The target was a DUF1652 domain-containing protein from Pseudomonas.

Target sequence: MNMKQIAGLFEDFIPSYECHASPGAQGSITLQFDSRVTSDAHFTIQGITPERLANEQRILEISQTLQDEFALVRAGLHRKPHV

Starting nanobody, numbered sequentially along the chain: EVQLLESGGGLVQAGDSLRLSCAASGRILSTYPMGWFRQAPGKEREFVAAINLDGSSTYYADSVKGRFTISRDNAKNTVYLQMNSLKPEDTAIYYCAALLFFSSNVGYSERLADYWGQGTQVTVSS

The predicted pose of the binder on its target:
């Protein structure tokens, strides 16, 4: 699966974000997400192994996790309650 | 499958330093971002530090920033946590984890780790 196909699947599963996929260090994949809705919501995801993005089902699983994490960061909940 | 083993825990005095190690077997750690988490008695497991797979970037919880340093030696398939200026509040079981990804602007919950070590106890007396 090439970078365009990966990015396209992420955009299908997280339609509120644009996605760009590129090669990262040591054979990993970097994903850049930019919100289509708010101009200040940008997330850079590095170091994903190609194995985790090998098929549509794995990309779906990761997209669900990322959607939840993006929502937590935007709500200010994820980083502040480190107690 | 990755198997992770932490070591270097122990009982120390407040203000002391301690270095934790995490050795991997079965797979090469250089293909994973790595992290340290900790769990104090009666509390949820919390994020401590993360390092990208090539060591180029690190990220720390606010509570340890400036005192703890995560590093990795991919040739030895090992990750380290140097803990300086230890406080009683740092008392916990420390866990090494292989992470799904590295980011400096996405938080780290437990579900972002695929593989966990068994943990090593760090106790800081006042």
């Amino acid at each position: 699966m090439n970078m365009k196909q990966i990015a396209g699947l992420f955009e299908d599963f997280i339609p509120s974000y644009e996605c760009h996929a590129s090669p990262g260090a040591q054979g990993s994949i970097t994903l850049q997400f930019d919100s289509r809705v708010t101009s200040d919501a940008h997330f850079t995801i590095q170091g994903i192994t190609p194995e985790r993005l090998a098929n549509e089902q794995r990309i779906l699983e990761i997209s669900q996790t990322l959607q939840d994490e993006f929502a937590l960061v935007r709500a200010g909940l994820h980083r502040k309650p480190h107690v | 499958e990755v198997q992770l083993l932490e070591s270097g825990g122990g009982l120390v005095q407040a203000g002391d330093s301690l270095r934790l190690s995490c050795a991997a077997s079965g797979r090469i750690l250089s293909t994973y971002p790595m992290g340290w988490f900790r769990q104090a008695p009666g509390k949820e497991r919390e994020f401590v530090a993360a390092i990208n797979l090539d060591g180029s970037s690190t990220y720390y919880a606010d509570s340890v920033k400036g005192r703890f340093t995560i590093s990795r030696d991919n040739a030895k398939n090992t990750v380290y946590l140097q803990m300086n200026s230890l406080k009683p509040e740092d008392t916990a079981i420390y866990y090494c984890a292989a992470l799904l990804f590295f980011s400096s602007n996405v938080g780290y919950s437990e579900r972002l780790a695929d593989y966990w070590g068994q943990g090593t106890q760090v106790t800081v007396s006042s």

All structures and binding outcomes described here were computed, not measured.

The first variant carried L99->V in the binder's CDR3 loop, where the leucine had no consistent contact with the target. Predicted binding was greatly reduced, and the complex could no longer be modelled reliably. Contacts did not explain the loss, although the leucine may have supported the loop in a way that the shorter, β-branched valine could not.

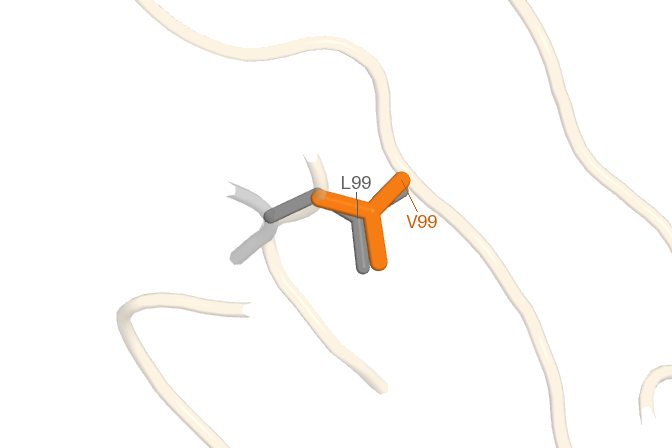
L99->V, with the old side chain in gray and the new in orange; target residues, blue in the close-ups, are here too distant to be drawn. Dashes in these pictures mark polar contacts in a single prediction; the description keeps to bonds found in a majority of the models.

In CDR1, S30->P replaced a serine that only grazed target Q26. The result was a predicted gain, and this variant became the best design so far. The proline made no persistent contact itself, but binder Y32 gained a hydrogen bond to target E51, and binder L112 now rested against target T65. Because proline restricts the backbone, it may have held CDR1 in a shape that seated the nanobody better.

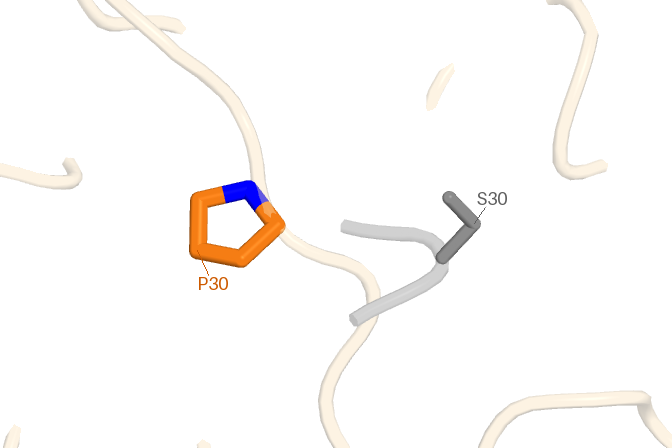
S30->P, with the old binder laid onto the new pose and no target residue near enough to be drawn.

The substitution L53->P altered a CDR2 leucine that lay against target A25, Q26 and G47. The modelled interaction got weaker, so leucine was retained. Proline still reached Q26 and G47 but not A25. Binder Y32 also lost its contacts with target E51 and R52, and binder L112 parted from target T65. The compact ring probably covered this patch less fully, and it may have shifted the binder as well.

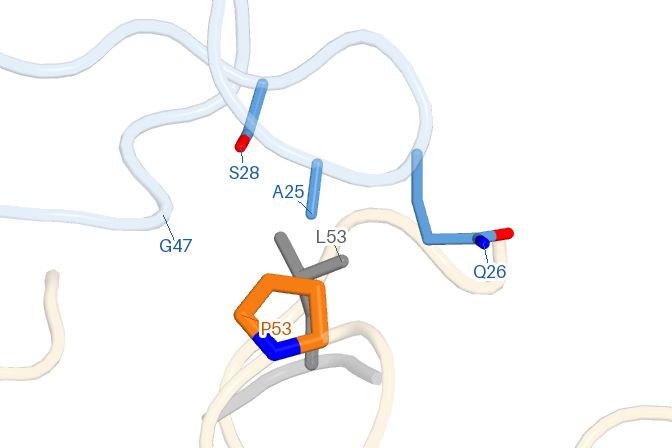
L53->P, shown with target A25, Q26, S28 and G47.

L99->G removed the side chain of binder L99, whose backbone formed a hydrogen bond to target R52 in the best design so far. A large predicted loss followed, and the substitution was dropped. No dependable binding pose emerged. Glycine can make the same backbone hydrogen bonds as leucine, so the likelier cause was missing bulk or added flexibility in CDR3.

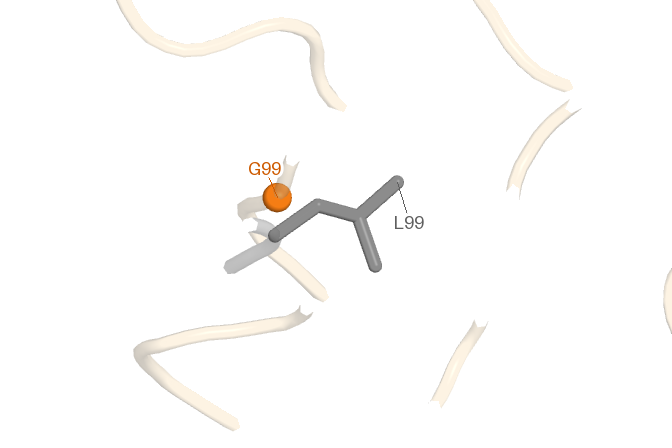
L99->G, with no target residue near enough to be drawn.

With L53->R, a long, positively charged side chain replaced the binder leucine that touched target A25, Q26 and G47. This variant was predicted to bind far worse and was set aside. It could not be placed on the target with confidence. Arginine may have been too large for this close approach, where none of those target residues offered an opposite charge.

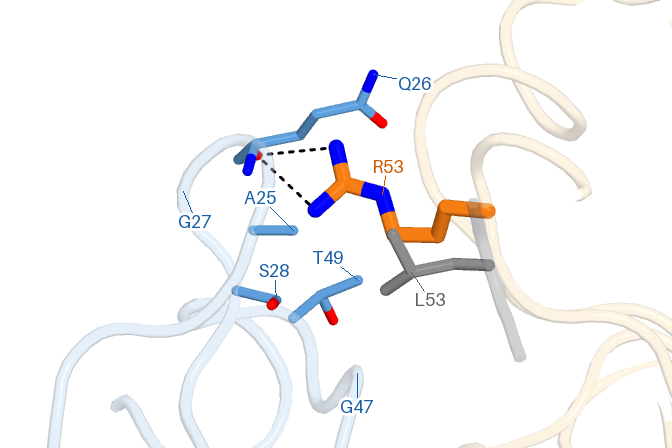
L53->R, shown with target A25, Q26, G27, S28, G47 and T49.

In CDR3, S103->T added a methyl group to a serine that was hydrogen-bonded to the backbone of target T44. Predicted binding was essentially unchanged, and serine stayed. Threonine kept the bond and also touched target I45, while binder L112 lost contact with target T65. The hydroxyl shared by the two residues appeared to be the useful feature.

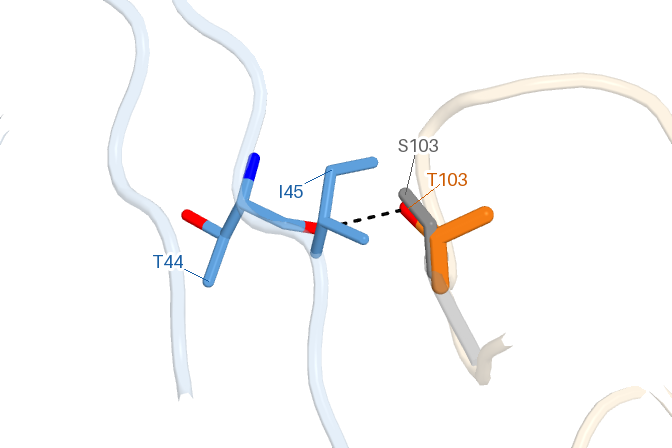
S103->T, shown with target T44 and I45.

Nearby, N105->D put a negative charge in place of a binder asparagine that lay against target F43 and was hydrogen-bonded to the backbone of target H42. Predicted binding improved, and the substitution was carried forward with S30->P. The aspartate stayed against F43, bonded to the backbone of target T44 instead, and reached target K80. Binder S103 also gained contact with target I45. The relocated hydrogen bond may have fitted CDR3 more closely to the target strand. The lysine's positive charge could have helped too, although no salt bridge was modelled.

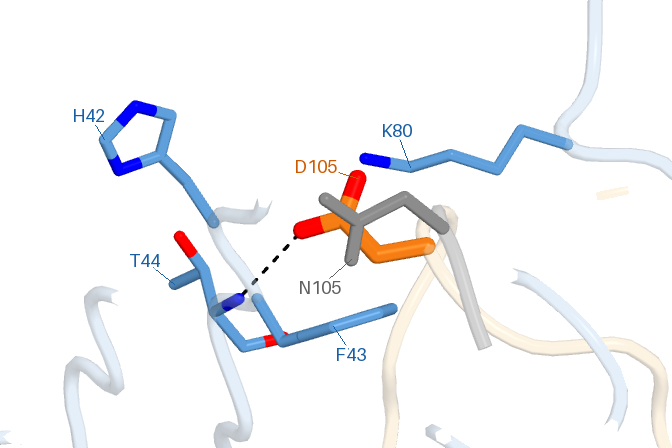
N105->D, shown with target H42, F43, T44 and K80.

L53->P was then made in this new background, where the binder leucine touched target Q26 and G47 but no longer A25. The modelled interaction was about as strong as before, and leucine was kept. Proline touched the same residues. Elsewhere, binder T31 gained a hydrogen bond to the backbone of target Q26 and binder V106 met target F43 and V73, while binder Y32 and F101 lost target R52 and I48, respectively. Proline may have cost less here because there was no A25 contact to give up. The effect of a substitution can depend on the rest of the design.

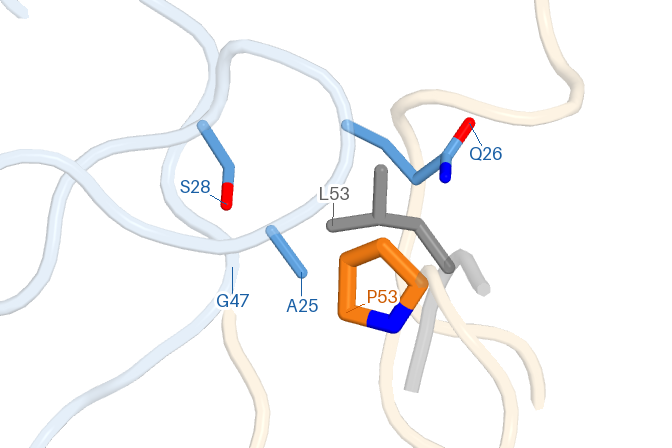
L53->P, drawn beside target A25, Q26, S28 and G47.

F101->T placed a small polar residue in CDR3, where phenylalanine had contacted the hydrophobic target residues I45, I48 and L66. The predicted loss was large, and the variant was discarded. Threonine touched I45 and formed a hydrogen bond to the backbone of target Q46, but it reached neither I48 nor L66. Binder T31 and Y32 also lost their respective contacts with target T49 and E51. A new hydrogen bond apparently could not make up for poorer coverage of a nonpolar patch.

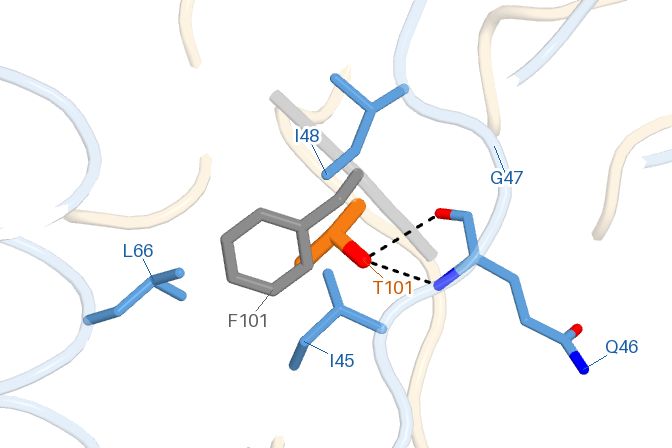
F101->T, shown with target I45, Q46, G47, I48 and L66.

In CDR2, D54->L exchanged an aspartate lying against target A25 and Q26 for a hydrophobic residue. Predicted binding was reduced, so aspartate remained. Leucine kept the same neighbors and binder V106 gained target F43, but binder T31 lost target T49 and binder Y32 lost target E51 and R52. The aspartate's charge or shape may have helped to position CDR2 and the adjacent CDR1.

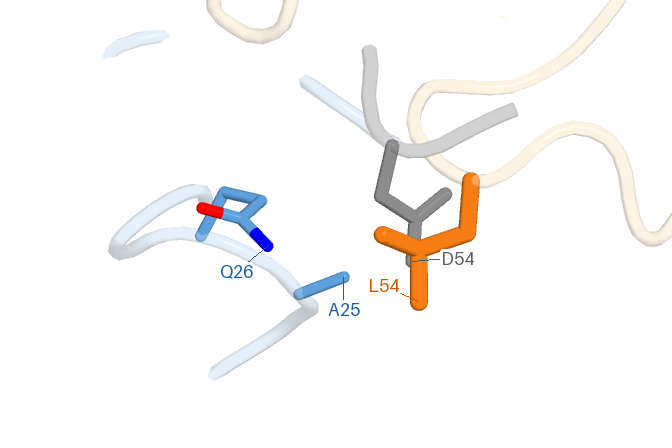
D54->L, shown with target A25 and Q26.

The substitution N52->L changed a CDR2 asparagine that only brushed target Q46 and G47. The modelled interaction became much weaker, and the change was not kept. With no reliable pose for the variant, the cause was uncertain. Asparagine often braces a loop through internal hydrogen bonds, which a leucine side chain cannot supply.

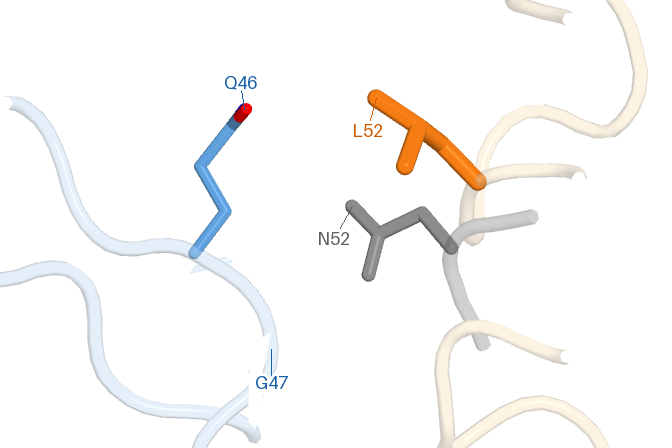
N52->L, shown with target Q46 and G47.

T31->K introduced a lysine into CDR1, where threonine had rested on target T49. There was no clear predicted gain or loss, and threonine stayed. Lysine made only marginal contact with T49, and binder Y32 lost its hydrogen bond to target E51. Neither contact therefore seemed essential, which suggested that their loss alone did not account for the results at binder positions 54 and 101.

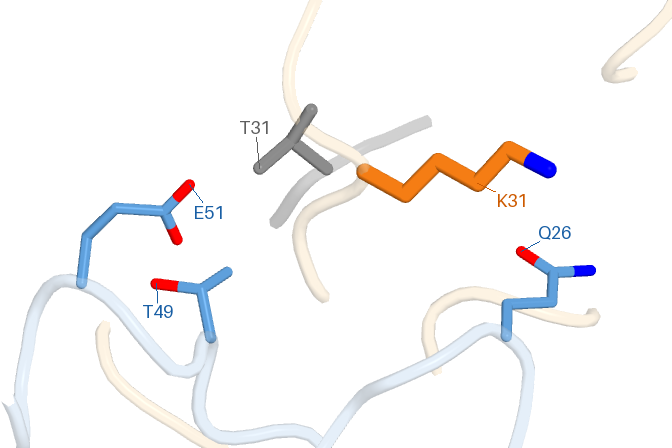
T31->K, shown with target Q26, T49 and E51.

R111->H replaced a CDR3 arginine that lay against target D68 and formed a salt bridge with it. The variant was predicted to bind about equally well and was not adopted. Histidine made no lasting contact with the target. The salt bridge probably contributed little overall, as is common when charged groups can interact with water instead.

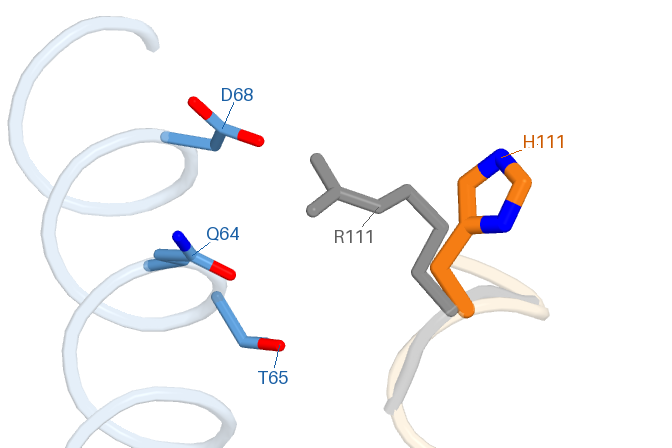
R111->H, shown with target Q64, T65 and D68.

F101->W enlarged the binder's aromatic side chain facing target I45, I48 and L66. Predicted binding stayed about level, leaving the best design so far as it was. Tryptophan contacted target I45, I62, T65 and L66 but not I48, and binder V106 gained target F43, I45 and V73. The patch seemed to accept a larger hydrophobic group without rewarding the added contact.

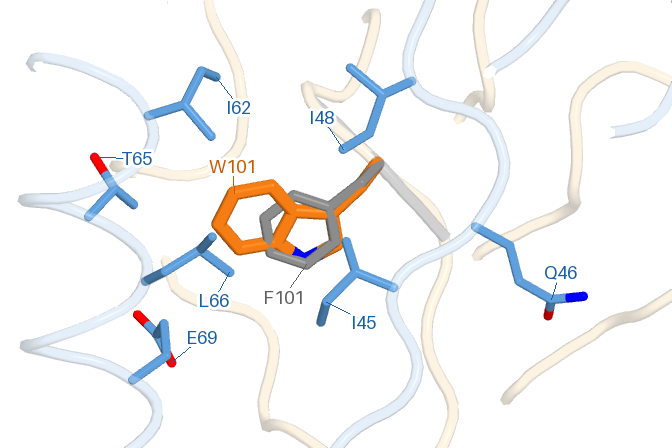
F101->W, shown with target I45, Q46, I48, I62, T65, L66 and E69.

With D54->T, a neutral, β-branched residue replaced the binder aspartate beside target A25 and Q26. Predicted binding fell sharply, and aspartate was retained. Threonine barely reached A25 and lost Q26, while binder T31 and Y32 lost target T49 and E51, respectively. Together with the leucine result, this pointed to a role for the carboxylate, and branching close to the backbone may have distorted the loop further.

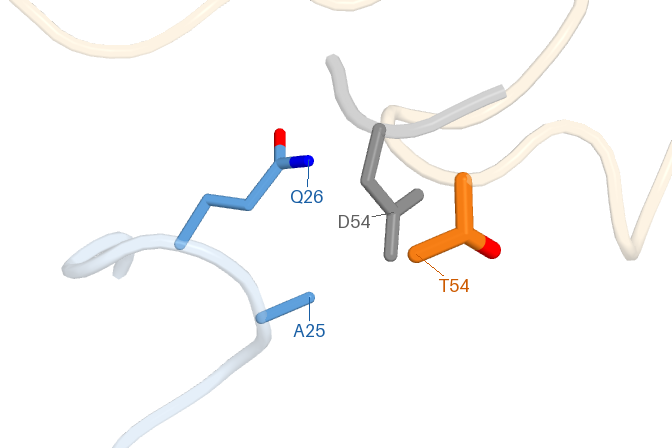
D54->T, shown with target A25 and Q26.

F101->I substituted a branched aliphatic side chain for the binder ring that contacted target I45, I48 and L66. The modelled interaction got stronger, and the substitution joined S30->P and N105->D in the best design so far. Isoleucine kept I45 and I48 but gave up L66, and binder Y108 and S109 gained backbone hydrogen bonds to target E69. A compact nonpolar residue may have covered the patch while letting CDR3 settle against the target helix. Threonine, though also β-branched, was presumably too small and polar to do so.

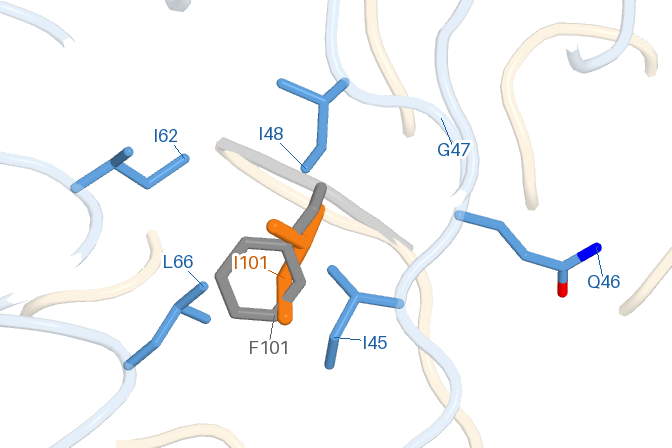
F101->I, shown with target I45, Q46, G47, I48, I62 and L66.

N52->L was made in this updated design, where the binder asparagine still lightly touched target Q46 and G47. It produced a large predicted loss and was discarded. Once more, no trustworthy pose was found. The same result in two backgrounds supported a structural role for the asparagine.

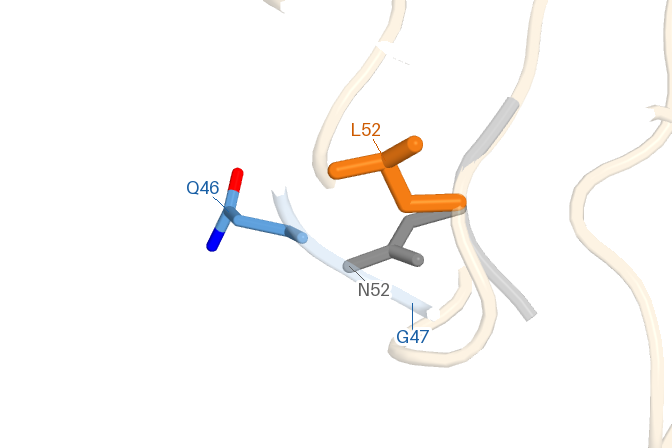
N52->L, with the variant laid onto the earlier design's pose beside target Q46 and G47.

L99->Y placed an aromatic ring at a binder position that, in the best design so far, had no stable target contact. The variant was predicted to bind much worse, so leucine stayed. Its position on the target could not be established. Since smaller and larger replacements had all brought losses, the leucine probably filled a closely fitted space within the nanobody.

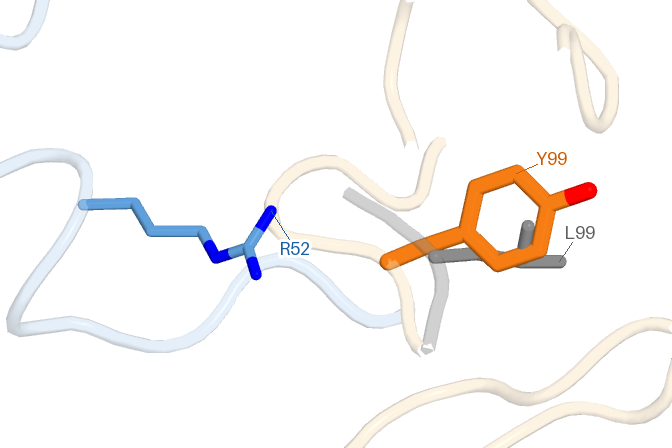
L99->Y, with the variant laid onto the earlier design's pose beside target R52.

The best design overall carried S30->P/F101->I/N105->D. It was predicted to bind far better than the starting nanobody, and its interface was modelled with confidence.

Final sequence: EVQLLESGGGLVQAGDSLRLSCAASGRILPTYPMGWFRQAPGKEREFVAAINLDGSSTYYADSVKGRFTISRDNAKNTVYLQMNSLKPEDTAIYYCAALLIFSSDVGYSERLADYWGQGTQVTVSS

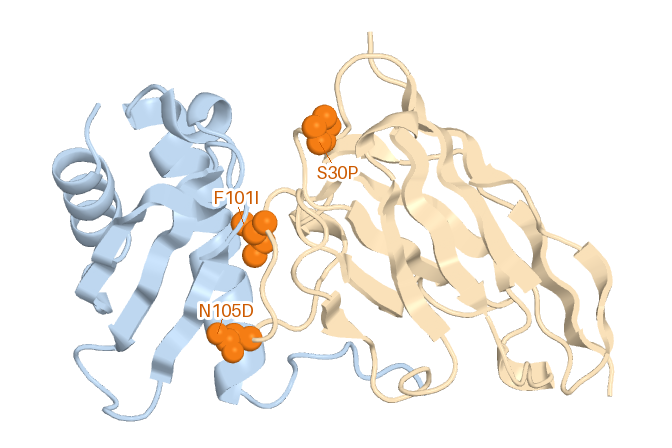
The whole final complex, with the target in pale blue, the binder in pale orange and the side chains that differ from the start as orange spheres.

For this target, the predictions favored a CDR3 that followed the target strand from F43 to Q46 and also reached the helix bearing E69. Binder position 101 needed a hydrophobic side chain, with isoleucine against target I45 and I48 the best of those tried. Binder F102 paired backbone to backbone with target Q46, while a small hydroxyl-bearing residue at 103 and, preferably, aspartate at 105 bonded to the backbone of target T44. Binder Y108 and S109 engaged target E69. The salt bridge from binder R111 to target D68 appeared dispensable, and that from binder D114 to target R52 was not tested.

In the binder's other loops, the predictions favored proline at 30, along with leucine at 53 and aspartate at 54 against target A25 and Q26. Proline at 53 was tolerated in only one background. They argued against threonine at 101, arginine at 53, and leucine or threonine at 54. They also favored leaving binder N52 and L99 alone: these residues made little contact with the target, yet every replacement tried brought a large predicted loss.